Student: The target is the flagellar assembly factor FliW from Campylobacterales: MQFELKLPLLGFESIKQMKLTKIDDIFMQLENDTDDNKPSFTLINPFVLKPYEIDIPDSVLALLEINENSNILIFNIVVIHKPLNKSTINFLAPLIFNTDTNTMVQTILDGKAAQNHGMSECIGDFLNQGEAENA

The starting nanobody, numbered sequentially along its chain, is: QVQLQESGGGLVQPGGSLRLSCAASGDIPRNSPVGWYRQSPGKQRELVATITFVLGTNHVYSVKGRFTISRENAKNAWYLQMNSLKPEDTGVYYCHARVGLKSGSWGQGTQVTVSS

Predicted starting complex, target first:
Amino acid sequence: MQFELKLPLLGFESIKQMKLTKIDDIFMQLENDTDDNKPSFTLINPFVLKPYEIDIPDSVLALLEINENSNILIFNIVVIHKPLNKSTINFLAPLIFNTDTNTMVQTILDGKAAQNHGMSECIGDFLNQGEAENA
Amino acid sequence: QVQLQESGGGLVQPGGSLRLSCAASGDIPRNSPVGWYRQSPGKQRELVATITFVLGTNHVYSVKGRFTISRENAKNAWYLQMNSLKPEDTGVYYCHARVGLKSGSWGQGTQVTVSS
């Protein structure tokens, strides 16, 4: 699914559109439009990690034309490491998507969010897989 | 603000089954994540299962193979089927949804007790 990027990504200011695709039930891929897949980001659904409660800034609501009836998605960039449980997520800089307008932005949550959300947290600290292994 | 209400908790013997229900007082957009969490005595609230709807596809995640989440969008409801229950599953079970533009909504919780 294609999205118009409403603010430049830091370090990638020439990108105007991105493609969001599913990898599996946990991870997504975000790529530069239909070109050579660069740059490319791995995203994670943060709600599989914790009850990711954030306040979307009013400026983001305005940029993406979000209201109470809008269909939005929230994903976070993950830096993949090996083993996978050592991969890190940036909870402070979510990607917000409006699927009704096909627009997106990355936002940085302000200092109140920093008390509860880290910029580099291990996803293994949240993925609890014990019972299937015990059977 | 949408209100969430859990039902279906109770006392059950080990190996038994329970089905929890969450009913929402208003519409929850299908792209909004919904889930079940639990809190055992002396522990932090932890994820049990979640459903997200992304790009026309449901993404279903459950931390235990014995637990299955399902959703009825037409009823603004989702469910947790718990099978082969063990004493360590005892706790308060909460439903959760990302509702509106700010923080999500939680139910008040339903007690599940697994004891012989």

All structures and binding outcomes here are computed predictions, not measurements.

The first candidate is L101->I in CDR3, where the leucine lies against the target's L61, I66, N67 and E68. My colleague expects it to bind more poorly than the starting design. Is that so?

Tutor: No, it is predicted to bind more strongly, and it becomes the baseline. Isoleucine keeps the contacts with the target's L61 and I66 but leaves N67 and E68. A side chain that branches near the backbone may fit this hydrophobic patch better.

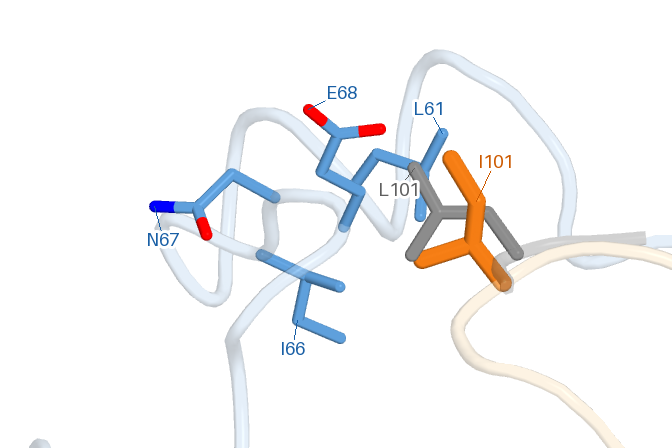
L101->I beside the target's L61, I66, N67 and E68, with the old side chain gray, the new one orange and target residues blue. Dashes in these pictures mark polar contacts in a single prediction; the description keeps to bonds found in a majority of the models.

Student: In CDR2, T50 grazes the target's F47 and V48, while H59 rests on its K22 and D25. Is T50->V/H59->Y predicted to bind more tightly or more loosely than the baseline?

Tutor: More loosely, so the baseline stays. The model finds no reliable pose, leaving no new contacts to interpret and no way to tell which mutation is responsible.

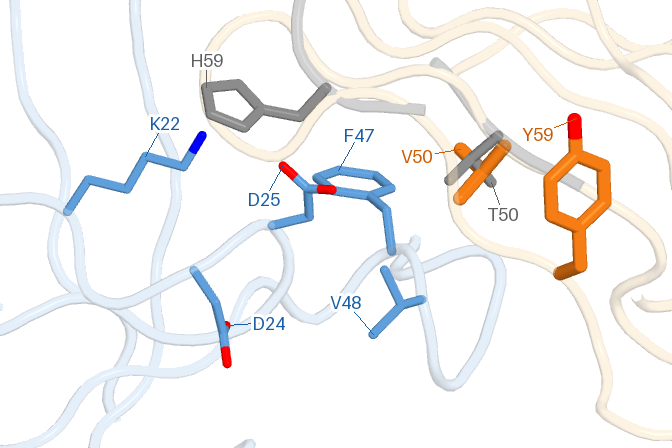
T50->V/H59->Y laid onto the baseline pose, with the target's K22, D24, D25, F47 and V48.

Student: R98 in CDR3 lies against the target's F47, I72 and I74. Can I order R98->Q without worrying about a predicted loss of binding?

Tutor: No, predicted binding drops sharply, so we keep arginine. The placement of this candidate is uncertain. Glutamine is shorter and uncharged, and plausibly cannot replace arginine's long reach across those hydrophobic residues.

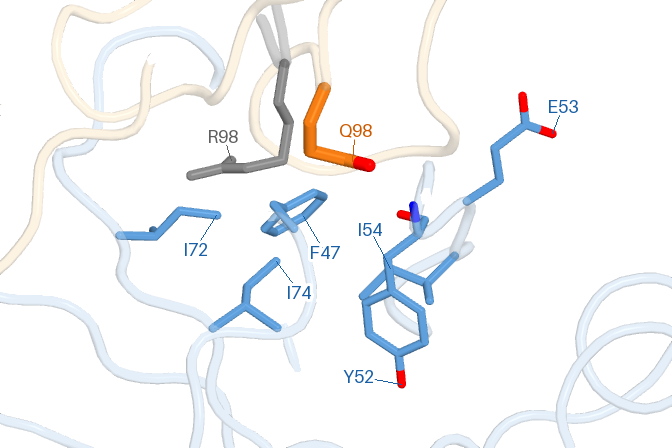
R98->Q with target residues including F47, I72 and I74.

Student: G104 in CDR3 makes a backbone hydrogen bond to the target's E53. Does G104->F reduce predicted binding?

Tutor: No, it increases it greatly, and this is the new baseline. The ring settles against the target's F47, Y52 and E53, probably covering a partly aromatic surface that glycine leaves bare. Elsewhere, the binder's K102 gains a salt bridge to the target's D55, and its T57 a hydrogen bond to the target's K22, though some other packing is lost.

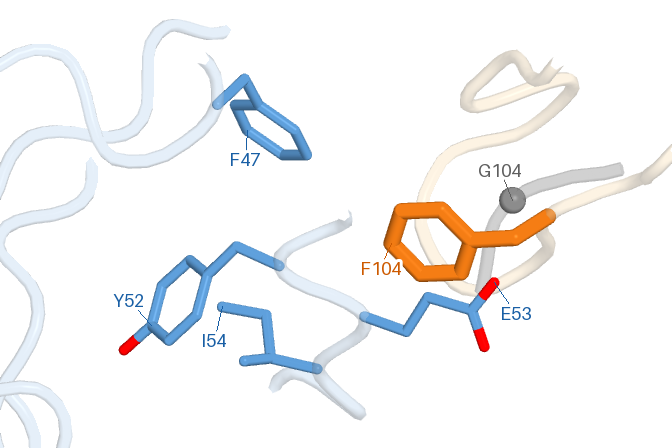
G104->F with the target's F47, Y52, E53 and I54.

Student: K102, also in CDR3, forms salt bridges with the target's D55 and D58, hydrogen-bonds to its I56 backbone and touches its L61. Say we engineer in K102->F. Is the prediction a gain, a loss or no real change?

Tutor: A large loss, so lysine stays. Phenylalanine finds plenty of hydrophobic company in the target's I54, I56, L61, I72, I74 and I96, but gives up the salt bridges and the hydrogen bond. The extra packing apparently cannot repay the loss of a positive charge beside those aspartates.

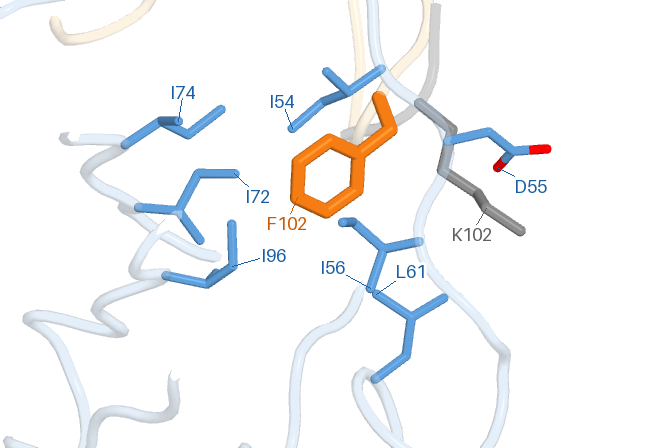
K102->F with the target's I54, D55, I56, L61, I72, I74 and I96.

Student: P33 in CDR1 sits against the target's F47. What would you expect from P33->S?

Tutor: Expect roughly unchanged binding, and the baseline keeps proline. Serine still touches the target's F47 and adds a hydrogen bond to its N45, while nearby binder residues gain some contacts and lose others. These shifts seem to cancel.

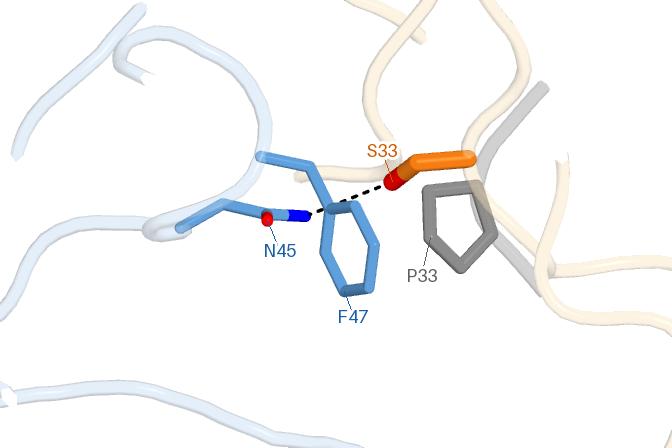
P33->S with the target's N45 and F47.

Student: H96 in CDR3 touches the target's P51 and hydrogen-bonds to its E53. Is my colleague's prediction that H96->K binds more poorly than the baseline borne out?

Tutor: Yes, computed binding is far weaker, and histidine stays. Lysine makes a salt bridge with the target's E53 but loses the contact with its P51. A compact ring that both packs and hydrogen-bonds seems to suit this spot better than a flexible charged chain.

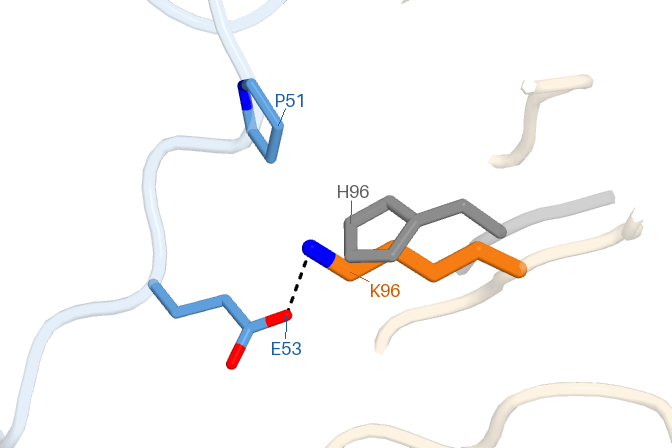
H96->K with the target's P51 and E53.

Student: T57 in CDR2 hydrogen-bonds to the target's K22. Would T57->R bind more tightly or more loosely in the model?

Tutor: The prediction is looser binding, so we keep threonine. Arginine replaces the hydrogen bond with a positive charge close to the target's K22, and repulsion is the likely cost.

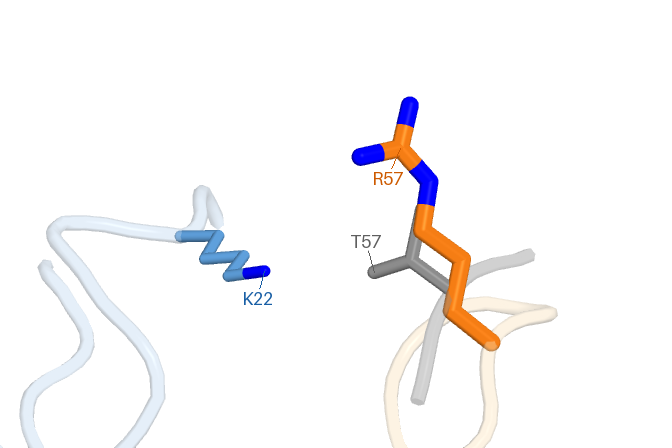
T57->R with the target's K22.

Student: Also in CDR2, T52 only brushes the target's N45, while V54 nestles against its M28, L73 and F75. Can I order T52->V/V54->A and expect to keep binding?

Tutor: Yes, predicted binding improves, and both mutations enter the baseline. V52 still hardly meets the target's N45, and A54 retains only its L73. The binder's L55 now lies against the target's T21 and K22, and T57 trades its hydrogen bond for packing on that lysine. The loop may settle better, but the contacts do not clearly explain the gain, and neither mutation can take the credit alone.

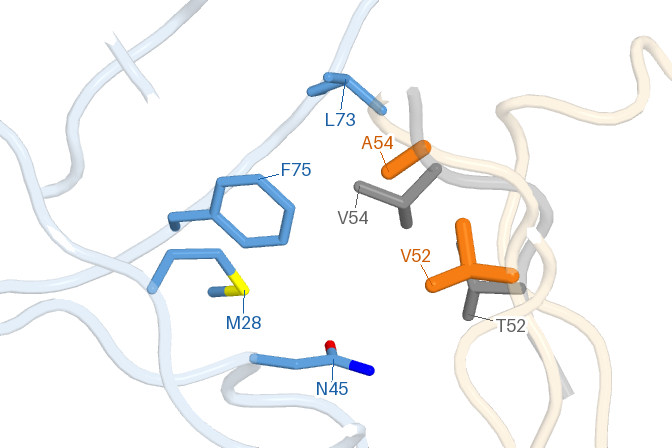
T52->V/V54->A with the target's M28, N45, L73 and F75.

Student: L55 in CDR2 covers the target's M1, L20, T21 and K22, and K102 still pairs with its D55 and D58. Does L55->P/K102->R reduce predicted binding?

Tutor: Yes, it does, and neither mutation is kept. Arginine preserves lysine's salt bridges and backbone hydrogen bond. Proline touches the target's M1, L20 and M28 but leaves its T21 and K22, and neighboring CDR2 residues lose packing. That makes proline the likelier culprit, though the pair cannot settle it.

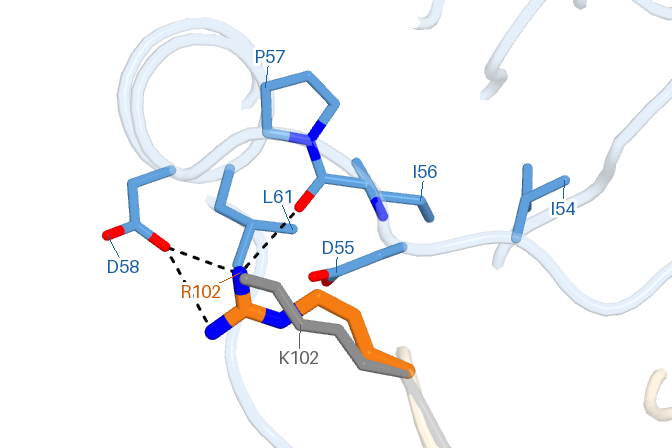
The K102->R mutation of this candidate, with target residues including D55, I56, D58 and L61.

Student: P33 contacts the target's F47, and F104 its F47, Y52 and E53. Say we introduce P33->T/F104->E. Predicted gain, loss or no real change?

Tutor: A large loss, with no trustworthy pose, so the baseline stands. Glutamate removes the ring and would bring a negative charge near the target's E53. Since serine is tolerated at binder position 33, I suspect the glutamate, but the mutations are not separated here.

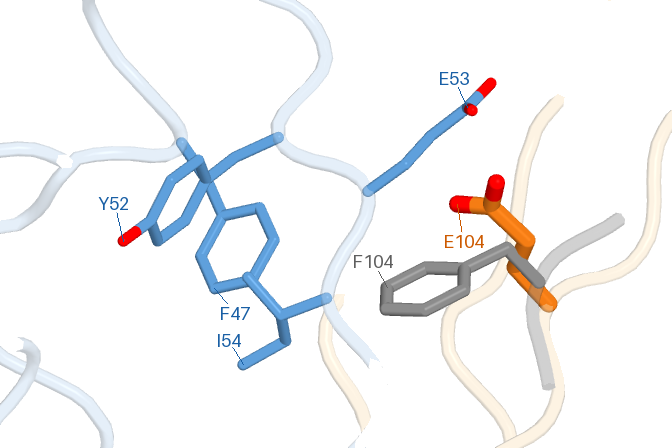
The F104->E mutation of this candidate, with the target's F47, Y52, E53 and I54.

Student: What would you expect from P33->Y/F104->S, at those same binder positions flanking the target's F47?

Tutor: Expect much weaker binding; both mutations are set aside. Tyrosine touches the target's N45, F47 and I74 and hydrogen-bonds to the I74 backbone, while serine hydrogen-bonds to its E53. However, the ring packing at binder position 104 is gone, H96 loses its hold on the target's P51 and E53, and R98 loses a hydrogen bond to its I72 backbone. The missing phenylalanine probably matters, and the bulky tyrosine may also displace CDR3.

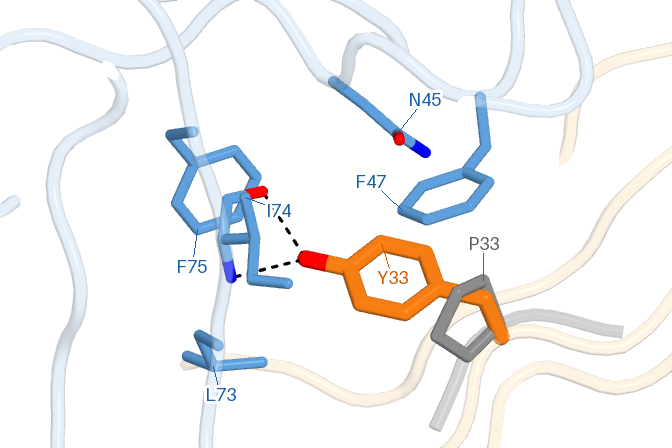
The P33->Y mutation of this candidate, with the target's N45, F47, L73, I74 and F75.

Student: L55 lies on the target's M1, L20, T21 and K22. R98 rests on its I72 and I74 and makes that backbone hydrogen bond. My colleague predicts poorer binding for L55->F/R98->I. Do you agree?

Tutor: Yes, the prediction is far poorer, so the baseline is unchanged. Phenylalanine keeps leucine's contacts and adds the target's M28. Isoleucine touches only its F47, abandoning I72 and I74. Together with R98->Q, this points to the loss of arginine, although a cost from phenylalanine cannot be excluded.

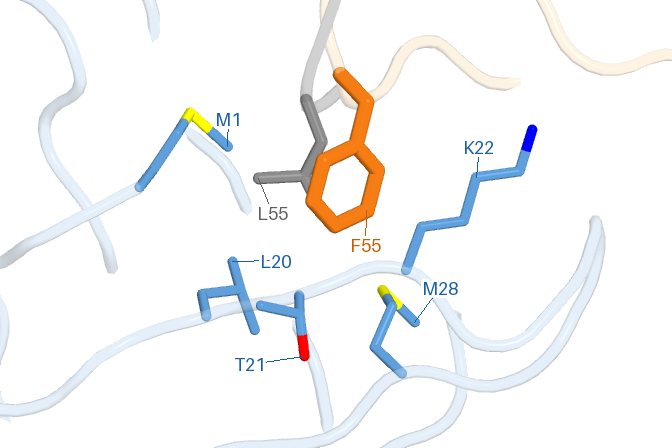
The L55->F mutation of this candidate, with the target's M1, L20, T21, K22 and M28.

Student: I101 now touches the target's L61, I66, E68 and I72. Is I101->V predicted to bind more tightly or more loosely?

Tutor: Neither; modelled binding is about the same, and isoleucine stays. Valine retains only the target's I66. Both residues branch near the backbone, unlike the original leucine, so that shape may matter more than the breadth of contact.

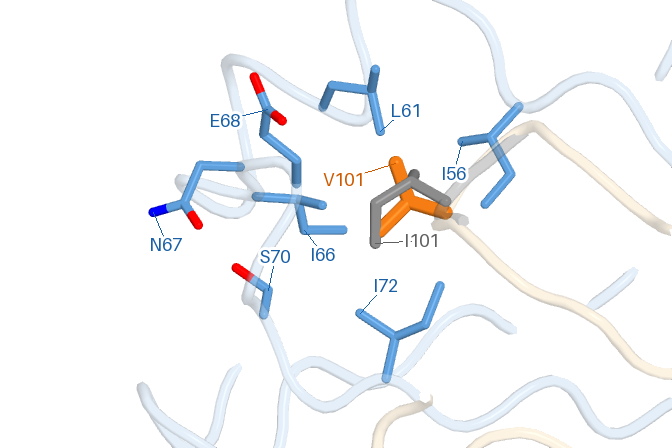
I101->V with target residues including L61, I66, E68 and I72.

Student: Can I order L55->I, replacing the leucine on the target's M1, L20, T21 and K22, without expecting to lose binding?

Tutor: Yes, predicted binding holds steady, though the baseline keeps leucine. Isoleucine trades the target's M1 for its M28 and keeps the rest, so this patch seems to accept either shape.

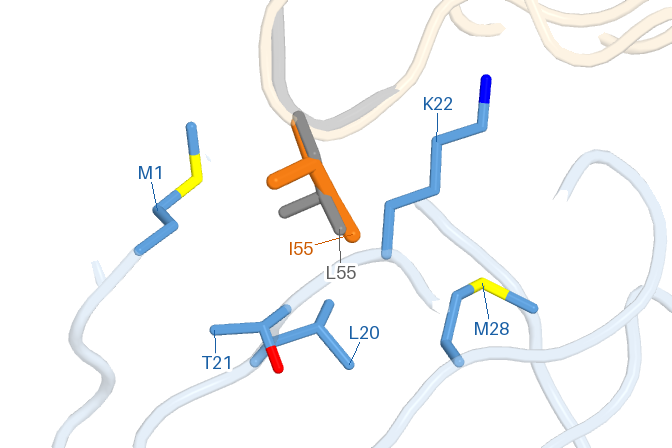
L55->I with the target's M1, L20, T21, K22 and M28.

Student: Which design comes out best overall?

Tutor: The one carrying T52->V/V54->A/L101->I/G104->F. It has a confidently modelled interface and is predicted to bind far better than the start. Its sequence is: QVQLQESGGGLVQPGGSLRLSCAASGDIPRNSPVGWYRQSPGKQRELVATIVFALGTNHVYSVKGRFTISRENAKNAWYLQMNSLKPEDTGVYYCHARVGIKSFSWGQGTQVTVSS

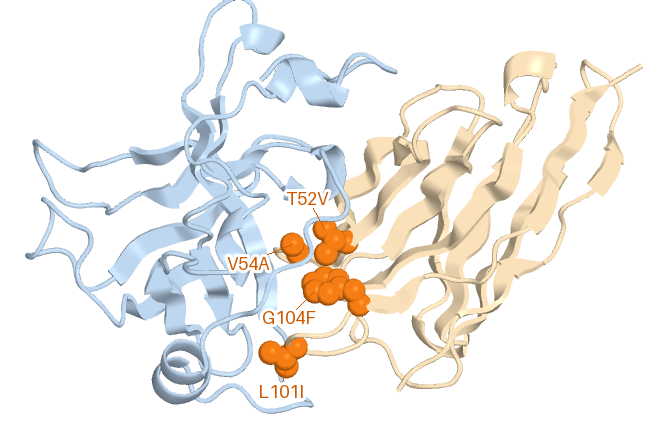
The final complex, with the target pale blue, the binder pale orange and side chains that differ from the start as orange spheres.

Student: What does this target want from a binder?

Tutor: The predictions put most weight on CDR3. They favor phenylalanine at 104 against the target's F47 and Y52, a positive side chain at 102 for its D55 and D58, arginine at 98 along its I72 and I74, and histidine at 96 beside its P51 and E53. Binder position 101 suits isoleucine or valine against the target's I66.

In CDR2, they favor leucine or isoleucine at 55, near the target's L20, and valine at 52 together with alanine at 54. In CDR1, position 33 accepts proline or serine. The framework's Y37, L47, Y61 and W106 also meet the target, around I26, V48, P51 and E53, but remain untested.

The predictions argue against a positive charge at binder position 57 beside the target's K22, and against giving up R98, the charge at 102 or the ring at 104. They also warn that extra packing or a new salt bridge, as with K102->F and H96->K, can cost more than it brings when it displaces an existing interaction.